User: The target is a DUF4388 domain-containing protein from unclassified Nitrospirota, possibly just one domain of it.

Target sequence: MARIRSFADVLRELHEAKKSGQLFVLVLESSEDLIRIYLKNGEIYYVSYGSATGQDALDIVEYYTFDNATFVEGSTPPAGVVASNFQTEKFISLMAKADKKVRVP

Starting nanobody, numbered sequentially along the chain: DVQLVESGGGLVNPGGSLRLSCAASGRTISSDTMGWFRQAPGKEREFVVAIIQRIIINDAVSLEGRFTISRDNAKNTVYLQINSLRPEDTAVYYCASDGSSLVVDVYDPGSFDYWGQGTLVTVSS

This is the structural model for those sequences.
Amino acid sequence: MARIRSFADVLRELHEAKKSGQLFVLVLESSEDLIRIYLKNGEIYYVSYGSATGQDALDIVEYYTFDNATFVEGSTPPAGVVASNFQTEKFISLMAKADKKVRVP
Amino acid sequence: DVQLVESGGGLVNPGGSLRLSCAASGRTISSDTMGWFRQAPGKEREFVVAIIQRIIINDAVSLEGRFTISRDNAKNTVYLQINSLRPEDTAVYYCASDGSSLVVDVYDPGSFDYWGQGTLVTVSS
């Protein structure tokens, strides 16, 4: 049964558990594109939404309505992507301030 | 009472194709993580492919893209299309589901709550 959780709380859980993998987040505004957030040892190092990546993706996902979220352990981005200099705690705080919610299992 | 029932296995010639079905009852699987695994005689159960929402996770390097998963939500069913069959593909194929976990390790059979009985695929040598 799906549950609604604060996205910031989901991110904090993954961050504190030092998970490595990929968080998939569906959005209501698109049936094709989705948010991909990659973590290594709990730290966000790559984000994409459709063709937008890095800071460009971060700049626009705040305005979307999040739906289903699932984390897959061990997933990595395509070869050749450049890790961004993210501040994981700052992003979590932004998602908390924006009151983003996700649907989780 | 949740059941996953695989079907479509059988004896096939090398180079052929086969589509396996996994019909679910007792729960709606449209938002579940669904996976296909296989177990050859004397070997451990191994990951083939999984689907999470619209995302397919596969081992494309070792399986060379020959295995494709799809989901028909109206029939509460997932499929495994197997192309270019080889004798080493001979195995019992299992369907599995997980609908209770935020964090999924699709490569680990222990991550899945429900399993089917399996369907045997035999590729002649």
């Amino acid at each position: 049964m799906a549950r609604i959780r604060s996205f910031a709380d989901v991110l904090r859980e993954l961050h504190e558990a030092k998970k490595s993998g990929q968080l998939f987040v569906l959005v209501l505004e698109s049936s094709e594109d989705l948010i991909r957030i990659y973590l290594k040892n709990g730290e966000i190092y790559y984000v994409s939404y459709g063709s937008a990546t890095g800071q460009d993706a971060l700049d626009i996902v705040e305005y979307y309505t999040f739906d289903n979220a699932t984390f897959v352990e061990g997933s990595t981005p395509p070869a050749g992507v450049v890790a961004s200099n993210f501040q994981t705690e700052k992003f979590i705080s932004l998602m908390a301030k924006a009151d983003k919610k996700v649907r989780v299992p | 009472d949740v059941q996953l029932v695989e079907s479509g296995g059988g004896l096939v010639n090398p180079g052929g194709s086969l589509r396996l079905s996994c019909a679910a009852s007792g729960r709606t699987i449209s938002s579940d993580t669904m996976g296909w695994f296989r177990q050859a005689p004397g070997k451990e159960r191994e990951f083939v492919v999984a689907i999470i929402q619209r995302i397919i996770i596969n081992d494309a390097v070792s399986l060379e893209g020959r295995f494709t998963i799809s989901r028909d939500n109206a029939k509460n069913t997932v499929y495994l299309q197997i192309n270019s069959l080889r004798p080493e593909d001979t195995a019992v194929y299992y369907c599995a589901s997980d609908g209770s976990s935020l964090v999924v390790d699709v490569y680990d059979p222990g991550s899945f709550d429900y399993w089917g009985q399996g369907t045997l695929v035999t590729v002649s040598s």

Reply: All structures and outcomes here are computed predictions, and none has been confirmed by experiment.

User: What does S101F in CDR3 do?

Reply: It is predicted to impair binding. The binder's Ser101 only grazes the target's Pro105, and with phenylalanine there the complex cannot be modelled reliably. The ring may be too bulky for this spot. The starting design remains the parent sequence, the best so far.

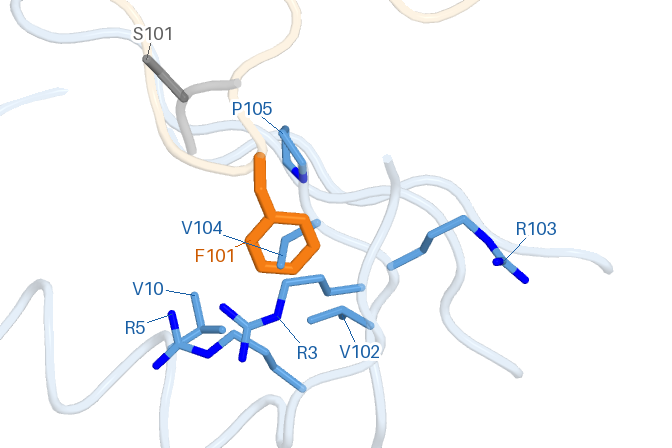
S101F placed on the parent's pose near the target's Val10, Val104 and Pro105, with the old side chain gray, the new one orange and target residues blue. Dashes in these pictures mark polar contacts in a single prediction; the text follows the consensus of the predictions, so the two can differ.

User: How about R54P in CDR2?

Reply: This design comes out behind in the prediction. Arg54 hydrogen-bonds to the backbone of the target's Ser31 and Asp33, whereas the proline design has no trustworthy pose. Proline cannot donate such bonds and may also distort the loop.

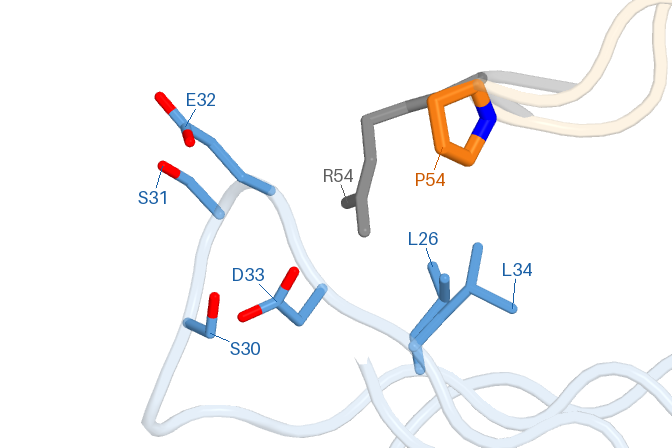
R54P placed on the parent's pose beside target residues Ser30 to Leu34.

User: And I55R+G99R?

Reply: The pair is a predicted loss. In CDR2, Ile55 rests against the target's Phe24 and Leu34, while Gly99 in CDR3 brushes the target's Pro105. With two arginines, the binder's placement becomes uncertain. A charge may suit that greasy patch poorly, but either mutation could be responsible.

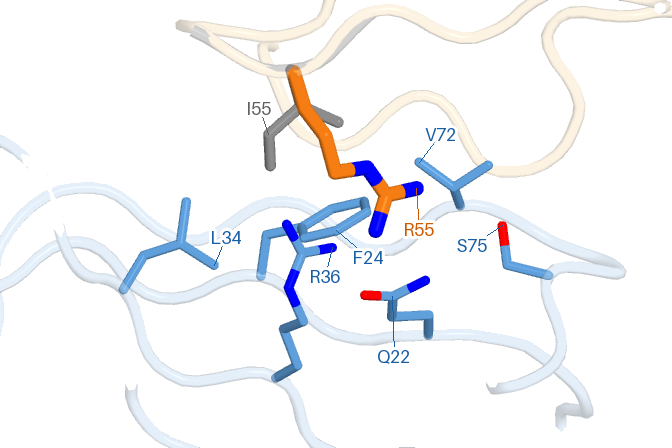
I55R placed on the parent's pose near the target's Phe24, Leu34 and Arg36.

User: What happens with L102F in CDR3?

Reply: It is expected to be a much stronger binder and becomes the parent sequence. Leu102 touches the target's Val10 and Val104 and forms a backbone hydrogen bond with its Phe71. Phe102 keeps these and also packs against Leu14, Leu23, Ala69, Thr70 and Phe71, suggesting that the ring fills a hydrophobic pocket that leucine leaves partly empty.

Elsewhere, the binder's Ile57, Asp59 and Ser100 pick up contacts with the target's Phe24, Ser75 and Pro105, respectively. Its Ile52 and Gln53 lose the target's Val72 and Leu26.

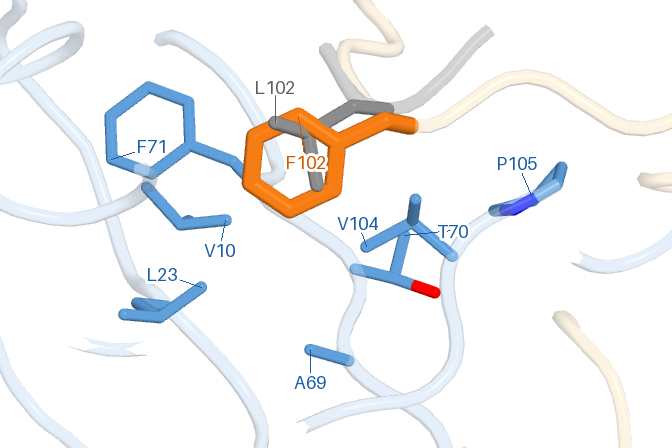
L102F among the target's Val10, Leu23, Phe71 and Val104.

User: What about S100P+V103I, both in CDR3?

Reply: Together they are predicted to improve binding, and both join the parent sequence. Position 100 still lies against the target's Pro105, and position 103 against its Phe71 and Glu73, while the binder's Asp59 loses its hydrogen bond to Ser75. These contacts do not explain the gain. Proline might stiffen the loop and isoleucine fit more snugly, but neither can be credited alone.

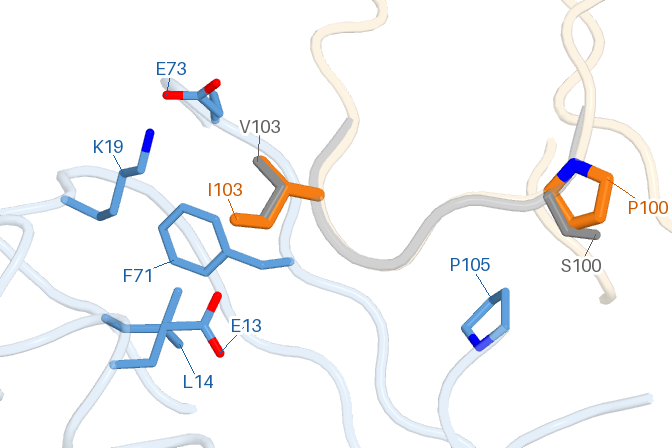
S100P+V103I with the target's Phe71, Glu73 and Pro105.

User: How does I52L+I55R in CDR2 fare?

Reply: It falls far behind in the prediction, with no dependable pose. In the parent, Ile52 sits against the target's Thr70 and Ile55 against its Phe24. Arginine at 55 is again a suspect, though its effect cannot be separated from the change of shape at 52.

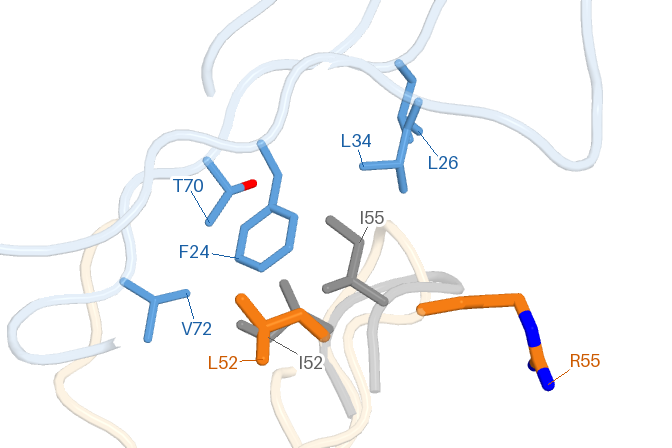
I52L+I55R placed on the parent's pose near the target's Phe24, Leu34 and Thr70.

User: And R54A?

Reply: This mutation is predicted to be damaging. Arg54 in this parent hydrogen-bonds to the backbone of the target's Ser31, Glu32 and Asp33 and leans on Ser31. Alanine makes no lasting contact, although the binder's Gln53 gains a hydrogen bond to the target's Asn68. As with proline, losing a long hydrogen-bond donor is the likely cost.

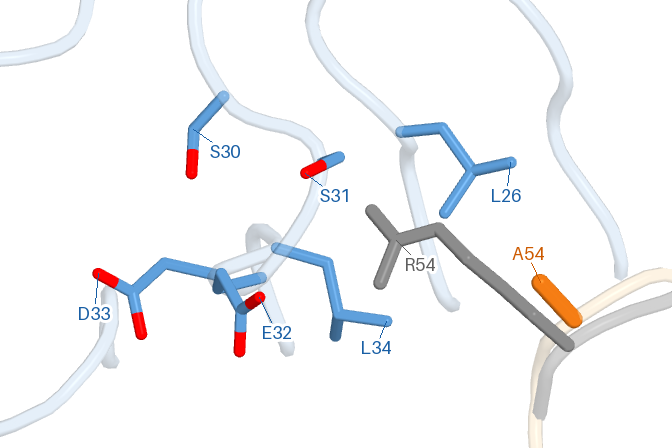
R54A beside the target's Ser31, Glu32 and Asp33.

User: What does S101G+F102G do?

Reply: It brings a large predicted loss, and the complex no longer has a reliable pose. Ser101 only skims the target's Thr70 and Pro105, but Phe102 occupies the pocket. Removing the ring probably matters most, though adjacent glycines could also loosen CDR3.

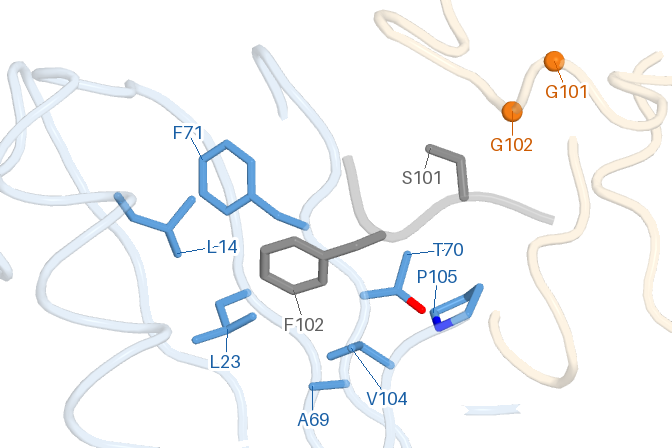
S101G+F102G placed on the parent's pose near the target's Leu14, Leu23 and Phe71.

User: How about D59E+F102L?

Reply: That design is expected to be a much weaker binder. In CDR2, Asp59 lightly touches the target's Ser75 and Thr76, and glutamate finds no steady partner. Leu102 loses the pocket and the Phe71 backbone bond, merely grazing the target's Glu13 and Pro105. The binder's Asp105 also ends up near the like-charged target Glu73, and Arg54 loses its bond to Glu32. Given the L102F result, the return to leucine plausibly contributes.

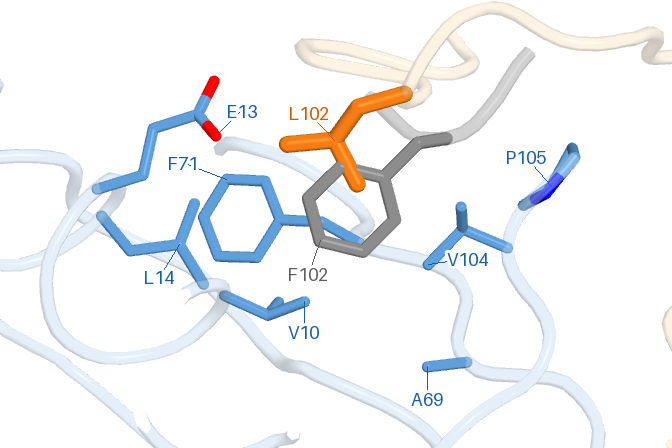
F102L near the target's Val10, Glu13, Phe71 and Pro105.

User: What about S31T in CDR1?

Reply: It is predicted to be tolerated, with essentially no change, so the parent sequence stays. Neither serine nor threonine makes sustained contact with the target here.

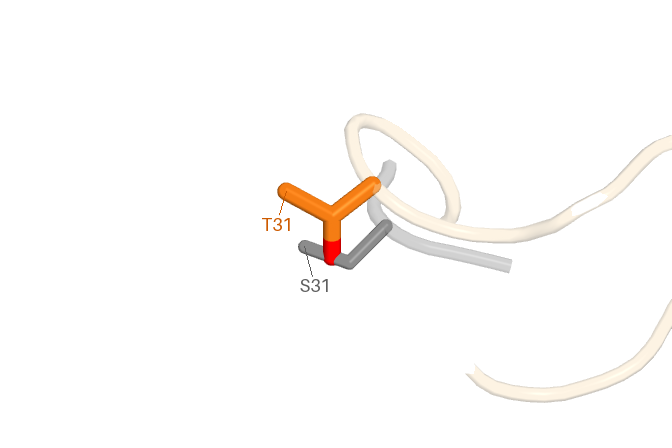
S31T, with no target residue close enough to be drawn.

User: And Q53F in CDR2?

Reply: It comes out about level in the prediction and is not kept. Both side chains lie against the target's Asn68, and the binder's Phe102 gains a backbone hydrogen bond to Thr70. The ring finds no additional partner, which may be why it adds little.

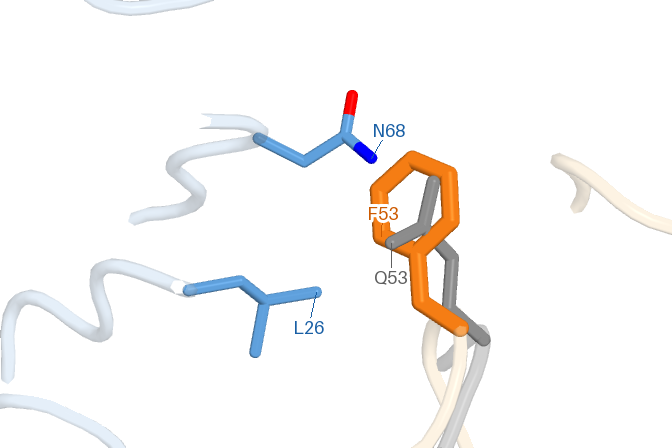
Q53F beside the target's Leu26 and Asn68.

User: What happens with I52V+V104Y?

Reply: The pair is predicted to impair binding severely. Val52 still touches the target's Thr70. In CDR3, Tyr104 keeps the backbone hydrogen bonds to the target's Phe71 and Glu73 but loses valine's packing against Val72. The binder's Arg54 also lets go of Glu32. Tyrosine may fit poorly along this strand, but these modest changes do not fully explain the drop or identify which mutation causes it.

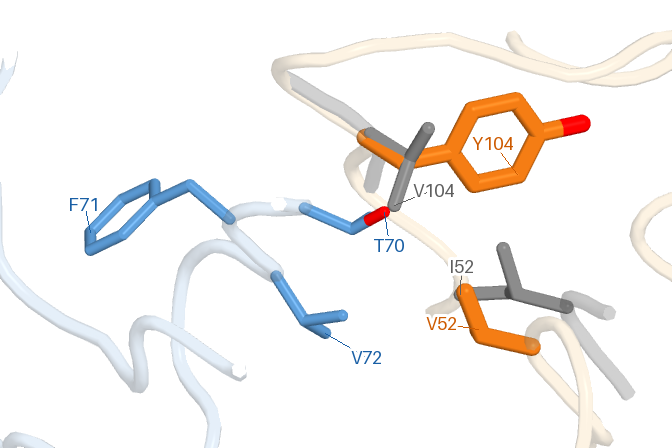
I52V+V104Y with the target's Thr70, Phe71 and Val72.

User: How does F102I fare?

Reply: It is expected to be a weaker binder. Ile102 retains the target's Val10 and Val104 and the Phe71 backbone bond, but loses the ring's other packing. New contacts from the binder's Ile103 to Leu14 and Asp59 to Ser75 do not compensate. Hydrophobicity alone seems insufficient without the ring's size and shape.

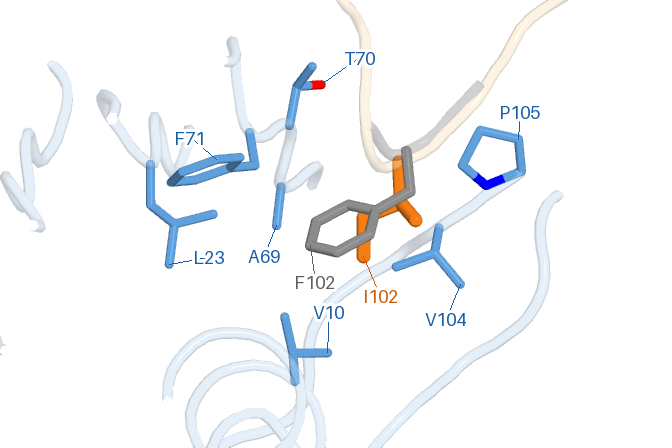
F102I among the target's Val10, Leu23, Phe71 and Val104.

User: And P100L+F102Y?

Reply: These mutations are predicted to be highly damaging. Leu100 has only slight contact with the target's Pro105. Tyr102 keeps the target's Val10 and Val104 and the Phe71 backbone bond, but hydrogen-bonds to Glu13 and loses its packing against Leu14, Leu23 and Ala69 to Phe71. Arg54 again loses its Glu32 bond. The hydroxyl may steer the ring out of the pocket, though losing proline could matter too.

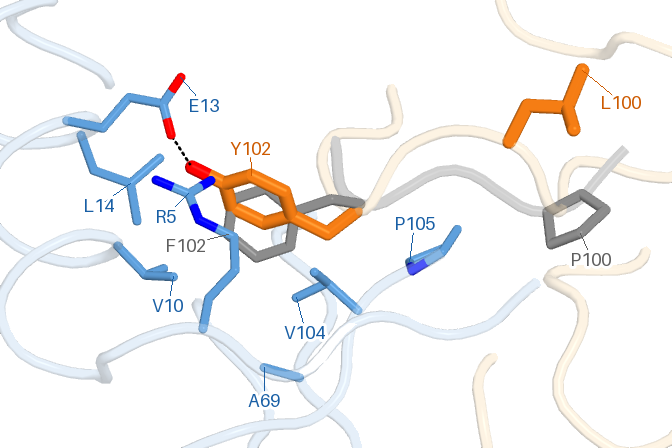
P100L+F102Y near the target's Val10, Glu13 and Pro105.

User: What does R54N+F102H do?

Reply: It comes out far behind in the prediction, without a credible pose. Asparagine is probably too short to replace arginine's bonds to the target's Ser31 to Asp33, and histidine is smaller and more polar than the pocket seems to prefer. Their separate effects are unknown.

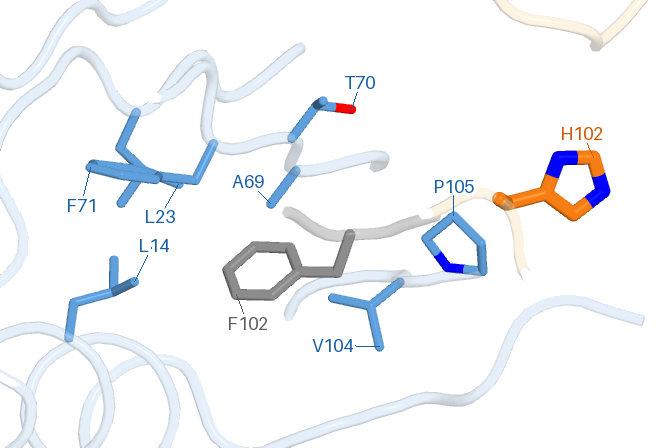
F102H placed on the parent's pose near the target's Leu14, Leu23 and Phe71.

User: How about I55N?

Reply: This is a large predicted loss. Ile55 packs against the target's Phe24, and with asparagine the binder cannot be placed with confidence. Together with the arginine designs, this suggests that position 55 needs a nonpolar side chain.

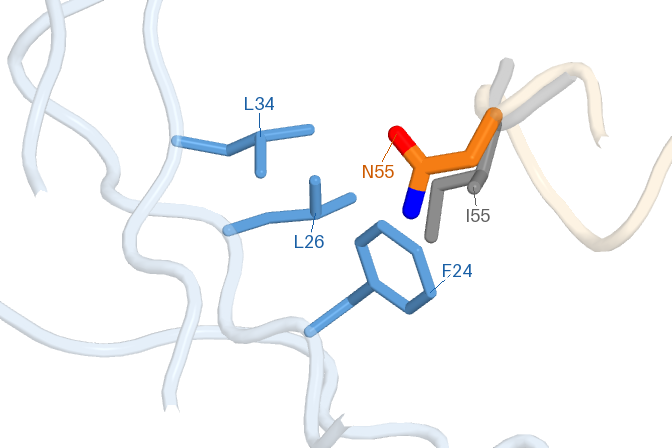
I55N placed on the parent's pose near the target's Phe24, Leu26 and Leu34.

User: And D105K in CDR3?

Reply: It is predicted to be advantageous and joins the parent sequence. Asp105 only brushes the target's Glu73, whereas lysine packs against it. Replacing a negative charge with a positive one beside glutamate plausibly helps, although no salt bridge is evident. The binder's Val104 gains contact with the target's Thr70, and Tyr107 hydrogen-bonds to Ser75. Arg54 loses its Glu32 bond here too, so that bond appears dispensable.

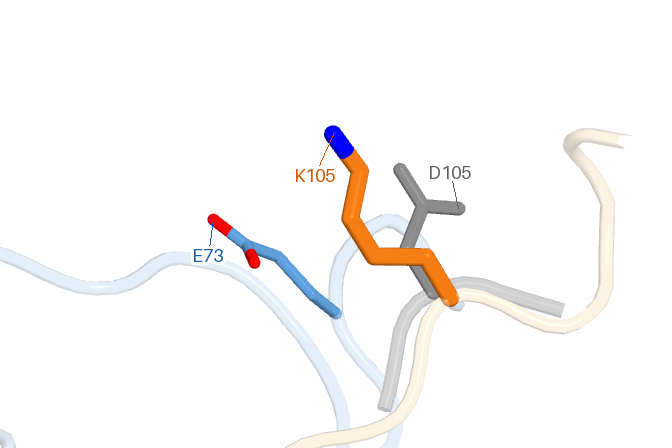
D105K beside the target's Glu73.

User: Which design is best overall?

Reply: The one carrying S100P+L102F+V103I+D105K. It has a confidently modelled interface and is expected to be a much stronger binder than the starting nanobody.

Final sequence: DVQLVESGGGLVNPGGSLRLSCAASGRTISSDTMGWFRQAPGKEREFVVAIIQRIIINDAVSLEGRFTISRDNAKNTVYLQINSLRPEDTAVYYCASDGPSFIVKVYDPGSFDYWGQGTLVTVSS

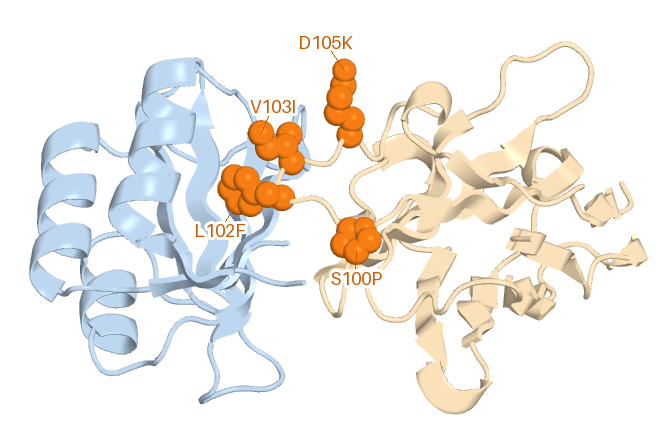
The whole final complex, with the target pale blue, the binder pale orange and the side chains that differ from the start as orange spheres.

User: What does this target want from a binder?

Reply: Above all, the predictions favor phenylalanine at binder position 102, in the pocket lined by the target's Val10, Leu14, Leu23, Phe71 and Val104. Binder residues 102 and 104 pair through their backbones with the target's Phe71 and Glu73. Around them, the predictions favor Pro100 and Ile103 as a pair, and lysine over aspartate at 105.

In CDR2, they favor nonpolar Ile55 against the target's Phe24 and Leu26, and Arg54 reaching the backbone around the target's Ser31. Binder positions 31 and 53 appear more forgiving.

They disfavor smaller or more polar residues at 102, a bulky ring at 101, polar residues at 55 and loss of arginine at 54. Ile52 and Val104 in the binder are safer kept, although the evidence there comes only from paired mutations.